The target is a Bro-N domain-containing protein from Bacteroidales.

Target sequence: MSMETTDKGTLKIRMDNECRKFVVFNPINRTVWMRKCELIELFDVYTQTIDDCIQGIIKANVFDIETVCKCDLTQRGNRIEHIPYEFSLEFIIAMAFRINSENAKLLREWFLREVLRPKGVFVQVLIGKQNYQWN

Starting binder sequence: MEELLRELERALERGDIRRAVELIERIRRETEGDPERIERTAREVVRMLEEAVRRTGTDRARLLDIFIKALMKAAKARQ

Modelled complex:
Amino acid sequence: MSMETTDKGTLKIRMDNECRKFVVFNPINRTVWMRKCELIELFDVYTQTIDDCIQGIIKANVFDIETVCKCDLTQRGNRIEHIPYEFSLEFIIAMAFRINSENAKLLREWFLREVLRPKGVFVQVLIGKQNYQWN
Amino acid sequence: MEELLRELERALERGDIRRAVELIERIRRETEGDPERIERTAREVVRMLEEAVRRTGTDRARLLDIFIKALMKAAKARQ
Repeated sequence: MSMETTDKGTLKIRMDNECRKFVVFNPINRTVWMRKCELIELFDVYTQTIDDCIQGIIKANVFDIETVCKCDLTQRGNRIEHIPYEFSLEFIIAMAFRINSENAKLLREWFLREVLRPKGVFVQVLIGKQNYQWN
Repeated sequence: MEELLRELERALERGDIRRAVELIERIRRETEGDPERIERTAREVVRMLEEAVRRTGTDRARLLDIFIKALMKAAKARQ
């Protein structure tokens, strides 16, 4: 069906024939980049929940925002503001641990499962910094 | 495993990222090669975090931020 995210990867939750939800994760260039509209669908929550979550993560200063988001720069008075519009895998995982929804819970469990597996797909993506030494 | 999860919770509450990474790596080793135990343990870790946030009244952002940092470091340490 979809071809829209082949250059940004995909992270989705789908249902099987028994109405069980499962995670579909297809990284490209060892990452995934998602826009806010895609995150609303992924987490199955209202837009305001996504906005509040994004603001909370930025306020907590967990990340250097330029390393985990693509931002527009705007001037507000004497300051330059970074307005994020696309979010990397690391940011999305942080969102999963802050959002209270069935999909977010499934993503949290999926992430933990993948970190614990010897050769989990998620672990391969996260260590991509070493992997972009072309090993 | 129960003791490892309690130690992990304590490390997260006090912000000890290095200890949290060590504990995550020990949990991974103890579950290695056992898919059903990995599944159960993943659910137990998530449950522990949800309960810790609710029980302590701790700033939800701080505890979760420490946990995410520890997870990312542990994942990178696996090479």

All structures here are computer models, and their binding effects are predicted rather than measured.

## Variant 1

Problem: The starting binder is the first reference. Its Val45 touches target Leu112, and its Val46 touches target Arg108, Glu109 and Leu112. What follows from changing valine 45 to isoleucine and valine 46 to aspartate?

Solution: The modelled interface improves greatly, and this variant becomes the reference. Ile45 keeps its contact, while Asp46 forms salt bridges with target Lys105 and Arg108. These probably outweigh repulsion from nearby Glu109, though neither replacement is tested alone.

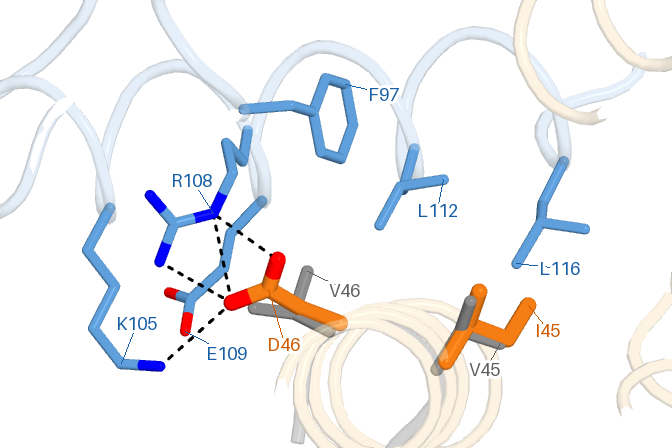
Valine 46 to aspartate and valine 45 to isoleucine near target Lys105, Arg108 and Leu112, with old side chains gray, new ones orange and target residues blue. Throughout, dashed lines are the polar contacts of just the one model drawn; a bond that most other predictions lack is treated as absent in the text.

## Variant 2

Problem: Binder Leu49 rests on target Phe97, and Asp65 on target Val62. What do leucine 49 to lysine and aspartate 65 to proline do?

Solution: The predicted effect is neutral, so the reference stays. Both contacts persist. Lys49 approaches the like charge of target Arg108 and binder Glu50 loses its salt bridge there, but added packing elsewhere may compensate.

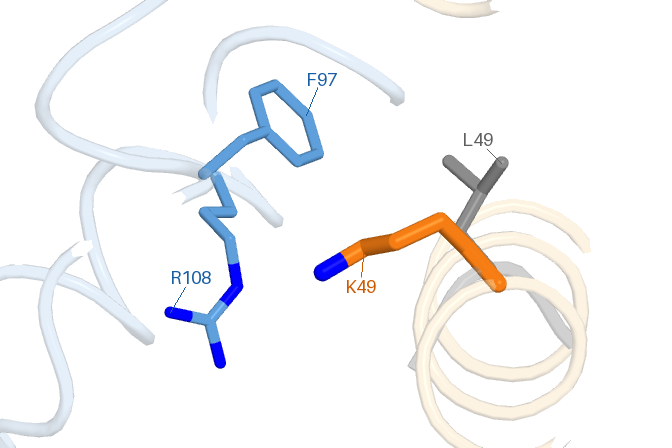
Leucine 49 to lysine, with target Phe97 and Arg108.

## Variant 3

Problem: Binder Arg28 and Thr41 both touch target Leu116. How do arginine 28 to tryptophan and threonine 41 to isoleucine fare?

Solution: The modelled interface deteriorates sharply. Both still touch Leu116, and Trp28 adds packing and a backbone hydrogen bond at target Val115. The contacts do not explain the loss.

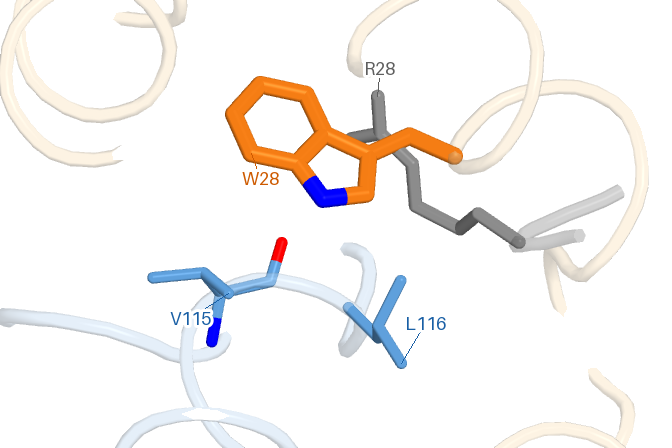
Arginine 28 to tryptophan, with target Val115 and Leu116.

## Variant 4

Problem: Binder Asp46 pairs with target Lys105 and Arg108, while Met72 touches target Phe122. What about aspartate 46 to asparagine and methionine 72 to arginine?

Solution: The predicted effect is negative. Asn46 trades both salt bridges for a hydrogen bond to Arg108, and Arg72 leaves Phe122 to pair with target Glu90. One new charge pair probably cannot repay these losses.

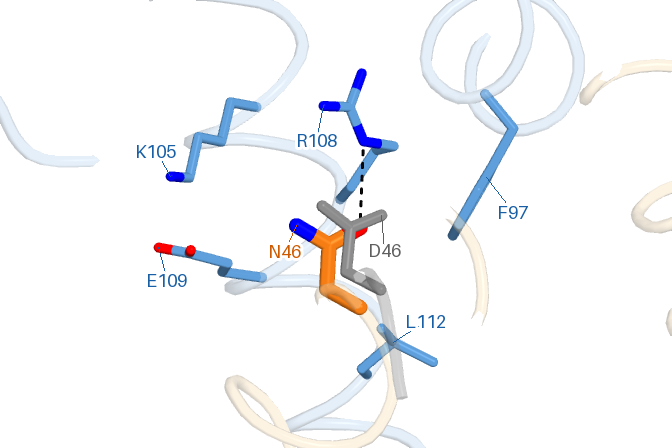
Aspartate 46 to asparagine, with target Lys105, Arg108 and Glu109.

## Variant 5

Problem: Binder Arg60 grazes target Arg98, and Asp65 touches target Val62. What results from arginine 60 to glutamine and aspartate 65 to tyrosine?

Solution: The modelled interface deteriorates. Gln60 stays marginal and Tyr65 finds no new partner. Contacts with target Arg117, Pro118 and Ile127 disappear elsewhere, which may account for the decline.

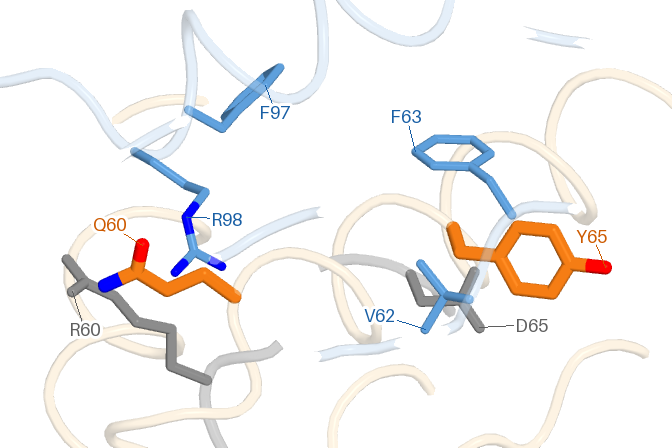
Aspartate 65 to tyrosine and arginine 60 to glutamine, with target Val62, Phe97 and Arg98.

## Variant 6

Problem: Binder Arg28 lies against target Leu116, and Lys76 brushes target Ile127. What happens with arginine 28 to glutamate and lysine 76 to glutamine?

Solution: Together they have a negative predicted effect. Glu28 retains Leu116, Gln76 skims target Glu90, and binder Arg78 trades target Pro118 for the Val115 backbone. These small shifts offer no clear cause.

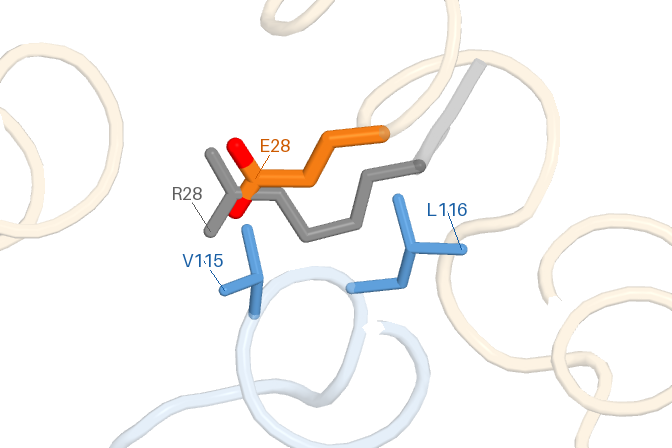
Arginine 28 to glutamate, with target Val115 and Leu116.

## Variant 7

Problem: Binder Asp65 touches target Val62, Met72 touches Phe122, and Arg78 touches Pro118 and Val123. What comes of aspartate 65 to glutamine, methionine 72 to glutamate and arginine 78 to methionine?

Solution: The modelled interface deteriorates. Gln65 keeps its partner, but Met78 has no steady contact and Glu72 sits near target Glu90. Lost packing and charge repulsion are plausible causes.

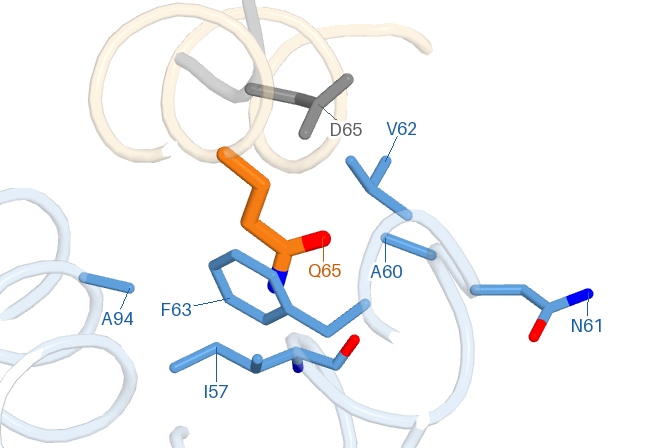
Aspartate 65 to glutamine, with target Val62 and Phe63.

## Variant 8

Problem: Binder Asp46 bridges to target Lys105 and Arg108, and Asp65 meets target Val62. How do aspartate 46 to methionine and aspartate 65 to phenylalanine compare?

Solution: The predicted effect is strongly negative. Met46 packs against target Phe97, Arg108 and Leu112, and Phe65 adds target Phe63. This seems a poor exchange for two salt bridges, especially as contacts with target Arg113 and Leu116 also drop away.

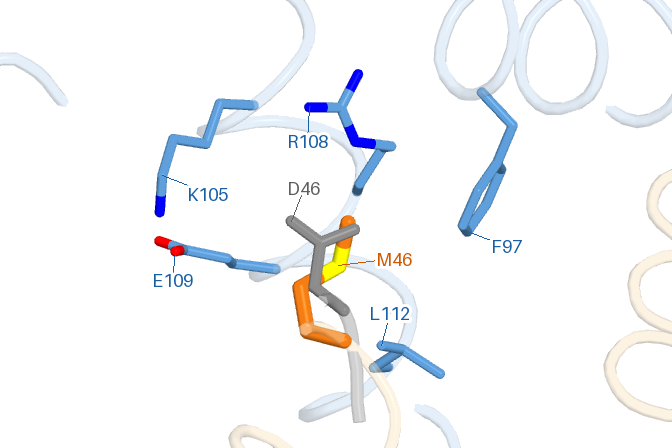
Aspartate 46 to methionine, with target Phe97, Lys105, Arg108 and Leu112.

## Variant 9

Problem: Binder Ala42 sits against target Leu112 and Arg113, and the terminal Gln79 against target Ile127. What do alanine 42 to methionine and glutamine 79 to tyrosine bring?

Solution: The modelled interface deteriorates. Met42 touches target Glu109 and Leu112, Tyr79 moves to target Val123, and the binder shifts, pulling its Ile38 off target Arg113 and Arg117. Methionine may be too large here.

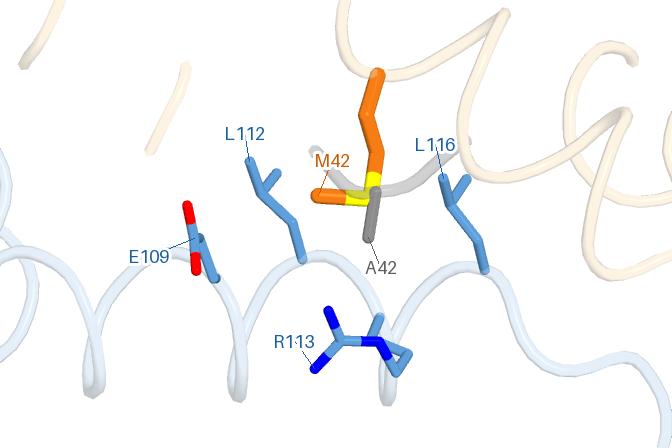
Alanine 42 to methionine, with target Glu109, Leu112 and Arg113.

## Variant 10

Problem: Binder Thr41 touches target Leu116, Leu64 touches target Phe97, and loop residue Thr58 has no steady partner. What follows from threonine 41 to serine, threonine 58 to lysine and leucine 64 to methionine?

Solution: The predicted effect is positive, making this the new reference. Ser41 only brushes Leu116, Lys58 stays free, and Met64 keeps Phe97. The gain may be indirect, since binder Asp65 now pairs with target Arg98 and binder Arg78 hydrogen-bonds to the target's Val115 backbone.

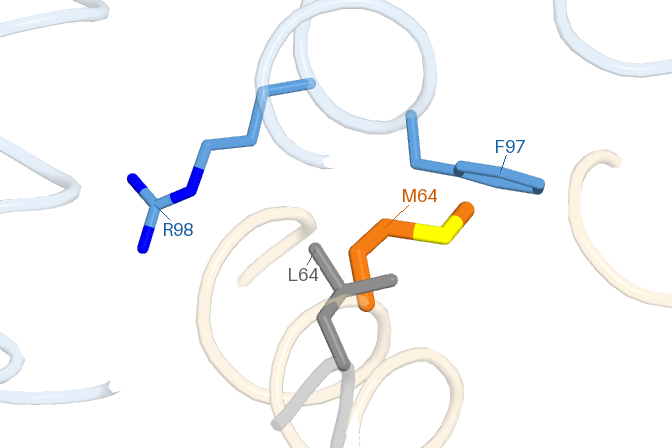
Leucine 64 to methionine, with target Phe97 and Arg98.

## Variant 11

Problem: Binder Arg28 touches target Leu116, Met64 touches Phe97, and Arg78 hydrogen-bonds to the backbone of target Val115, Arg117 and Pro118. What about arginine 28 to methionine, methionine 64 to glutamine and arginine 78 to lysine?

Solution: The modelled interface is essentially unchanged, and the reference stands. Met28 adds target Val115, Gln64 hydrogen-bonds to the Phe97 backbone, and Lys78 keeps the bonds to Val115 and Arg117. Gains and losses apparently balance.

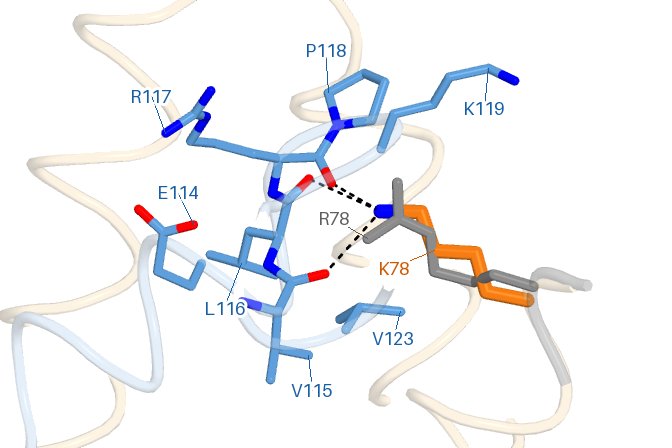
Arginine 78 to lysine, with target Val115, Arg117 and Pro118.

## Variant 12

Problem: Binder Phe67 packs against target Phe97 and Leu112, and Ile68 against target Ala94 and Phe97. What results from phenylalanine 67 to isoleucine and isoleucine 68 to serine?

Solution: The modelled interface improves, and this variant takes over as reference. Ile67 has no steady contact and Ser68 touches only Phe97. Smaller side chains may let the binder settle differently: it shifts, and its Asp46, Ala61 and Arg62 gain contacts with target Leu112, Arg98 and Ala60, respectively.

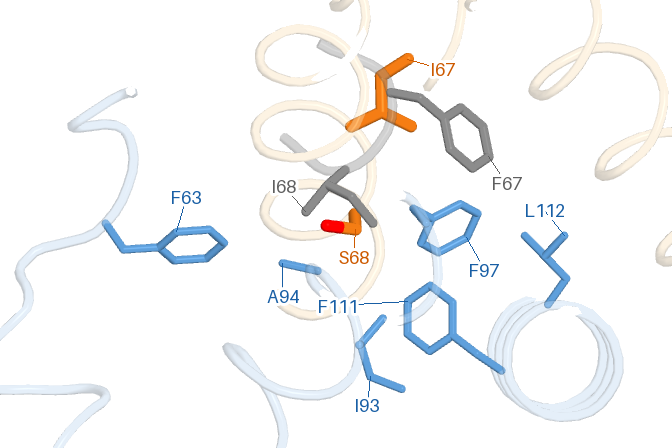
Isoleucine 68 to serine and phenylalanine 67 to isoleucine, with target Ala94, Phe97 and Leu112.

## Variant 13

Problem: Binder Thr31 grazes target Leu116, Ile38 touches Arg113 and Leu116, and Arg62 meets target Ala60 and Val62. How do threonine 31 to aspartate, isoleucine 38 to leucine and arginine 62 to glutamine fare?

Solution: A large negative effect is predicted. Leu38 adds target Arg117, but Asp31 makes no steady contact, Gln62 loses Val62, and binder Lys76 and Gln79 release target Arg30. The losses at both ends of the binder's last helix may be responsible.

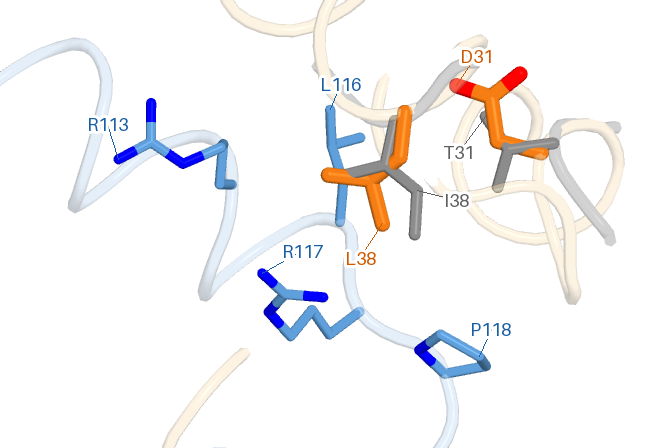
Isoleucine 38 to leucine and threonine 31 to aspartate, with target Arg113, Leu116 and Arg117.

## Variant 14

Problem: Binder Glu39 touches target Arg113, and Leu71 lies against target Phe111 and Val115. What happens with glutamate 39 to alanine and leucine 71 to glutamine?

Solution: The modelled interface deteriorates markedly. Ala39 hardly reaches Arg113, Gln71 loses Phe111, and the binder shifts. A polar amide probably suits this hydrophobic patch poorly.

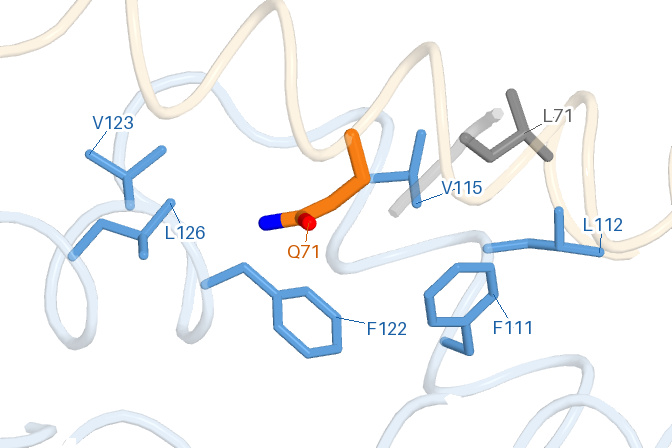
Leucine 71 to glutamine, with target Phe111 and Val115.

## Variant 15

Problem: Binder Glu39 touches target Arg113, while Leu49 and Met64 share target Phe97. What do glutamate 39 to glycine, leucine 49 to phenylalanine and methionine 64 to phenylalanine do?

Solution: The predicted effect is neutral, leaving the reference in place. Both rings touch Phe97, and Phe49 adds target Leu112. Gly39 nearly loses Arg113 without evident cost, which points to Gln71 as the likelier culprit in variant 14.

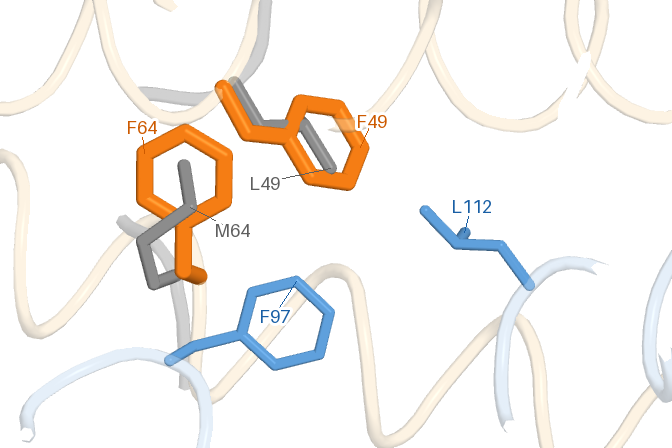
Leucine 49 to phenylalanine and methionine 64 to phenylalanine, with target Phe97 and Leu112.

## Variant 16

Problem: Binder Asp46 pairs with target Lys105 and Arg108, and Ser68 touches target Phe97. What comes of aspartate 46 to leucine and serine 68 to threonine?

Solution: The modelled interface deteriorates. Thr68 moves to target Ala94. Leu46 preserves the packing but not the salt bridges, and binder Glu50 also loses Lys105, so weaker charge pairing is a likely cause.

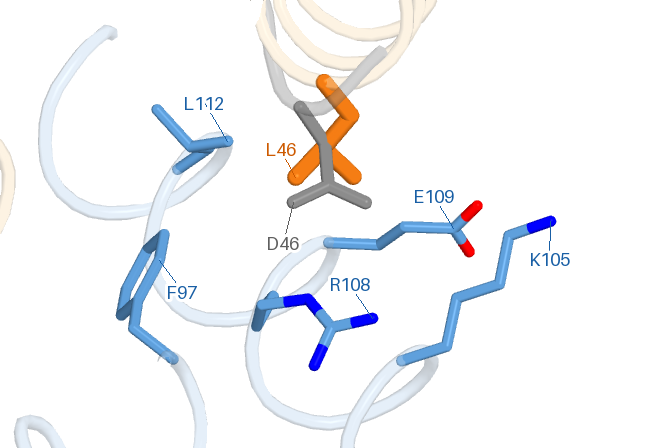
Aspartate 46 to leucine, with target Lys105, Arg108 and Leu112.

## Variant 17

Problem: Binder Ala42 touches target Leu112 and Arg113, Glu50 pairs with Lys105 and Arg108, and Ile66 touches target Val62. What about alanine 42 to serine, glutamate 50 to glutamine and isoleucine 66 to methionine?

Solution: Little change is predicted, and the reference remains. All three keep their packing, although Gln50 forms no salt bridges and binder Asp46 loses Lys105. The charge at position 50 appears dispensable.

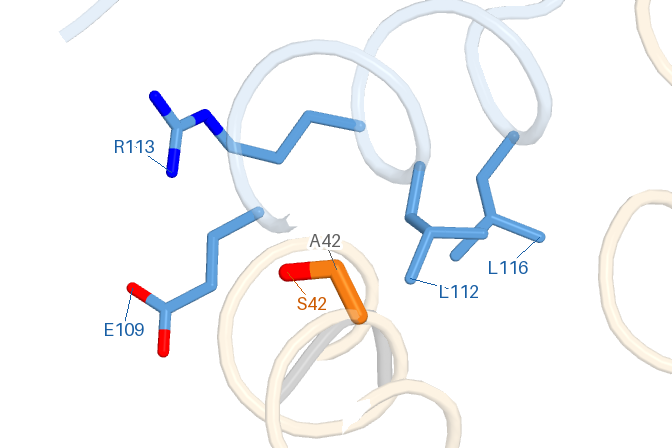
Alanine 42 to serine, with target Leu112 and Arg113.

## Variant 18

Problem: Binder Arg28 touches target Leu116, and Glu50 bridges to target Lys105 and Arg108. What follows from arginine 28 to isoleucine and glutamate 50 to tyrosine?

Solution: The predicted effect is strongly negative. Ile28 adds target Val115, and Tyr50 trades its salt bridges for a hydrogen bond to target Asn100. Since glutamine is tolerated at 50, ring bulk or the replacement at 28 seems likelier to blame than lost charge.

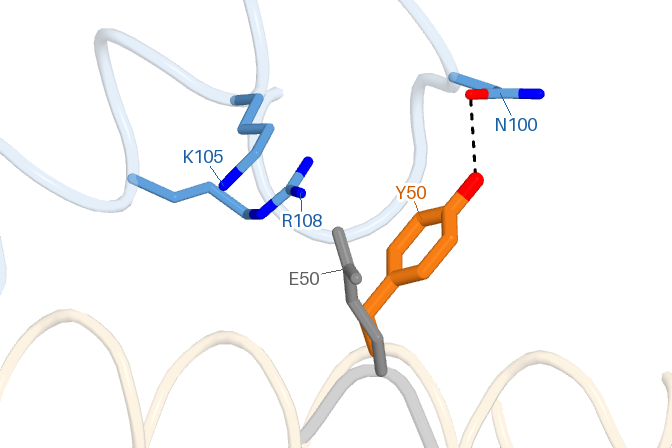
Glutamate 50 to tyrosine, with target Asn100, Lys105 and Arg108.

## What the predictions favor

Variant 12 is the best design, with a confidently modelled interface that improves greatly on the start. It carries Ser41, Ile45, Asp46, Lys58, Met64, Ile67 and Ser68.

Final binder sequence: MEELLRELERALERGDIRRAVELIERIRRETEGDPERIERSAREIDRMLEEAVRRTGKDRARLMDIISKALMKAAKARQ

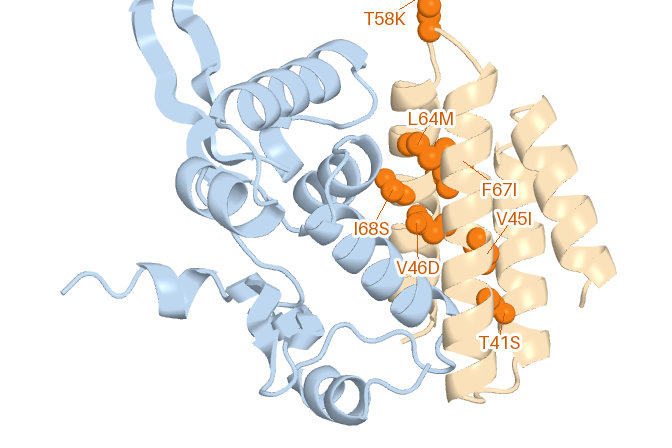
The final complex, with the target pale blue, the binder pale orange and side chains that differ from the start as orange spheres.

Because replacements always come in groups, lessons about single positions are inferences. On the binder's third helix, the predictions favor aspartate at 46, facing target Lys105 and Arg108; every variant that removes it fares worse. They also favor a small residue at 42 and branched hydrophobic ones at 38 and 45, along target Leu112, Arg113 and Leu116.

On the fourth helix, they favor hydrophobic side chains at 71 and 72 against target Phe111 and its neighbours, and reduced bulk at 67 and 68. Binder Arg62 and Asp65 engage the target around Val62, and a basic residue at 78 reaches the Val115 backbone. Binder positions 49 and 64 cover target Phe97 but accept varied side chains.

The predictions discourage a charge at 72, glutamine at 71, methionine at 42, and aromatic rings at 28, 50 or 65, even where these add contacts.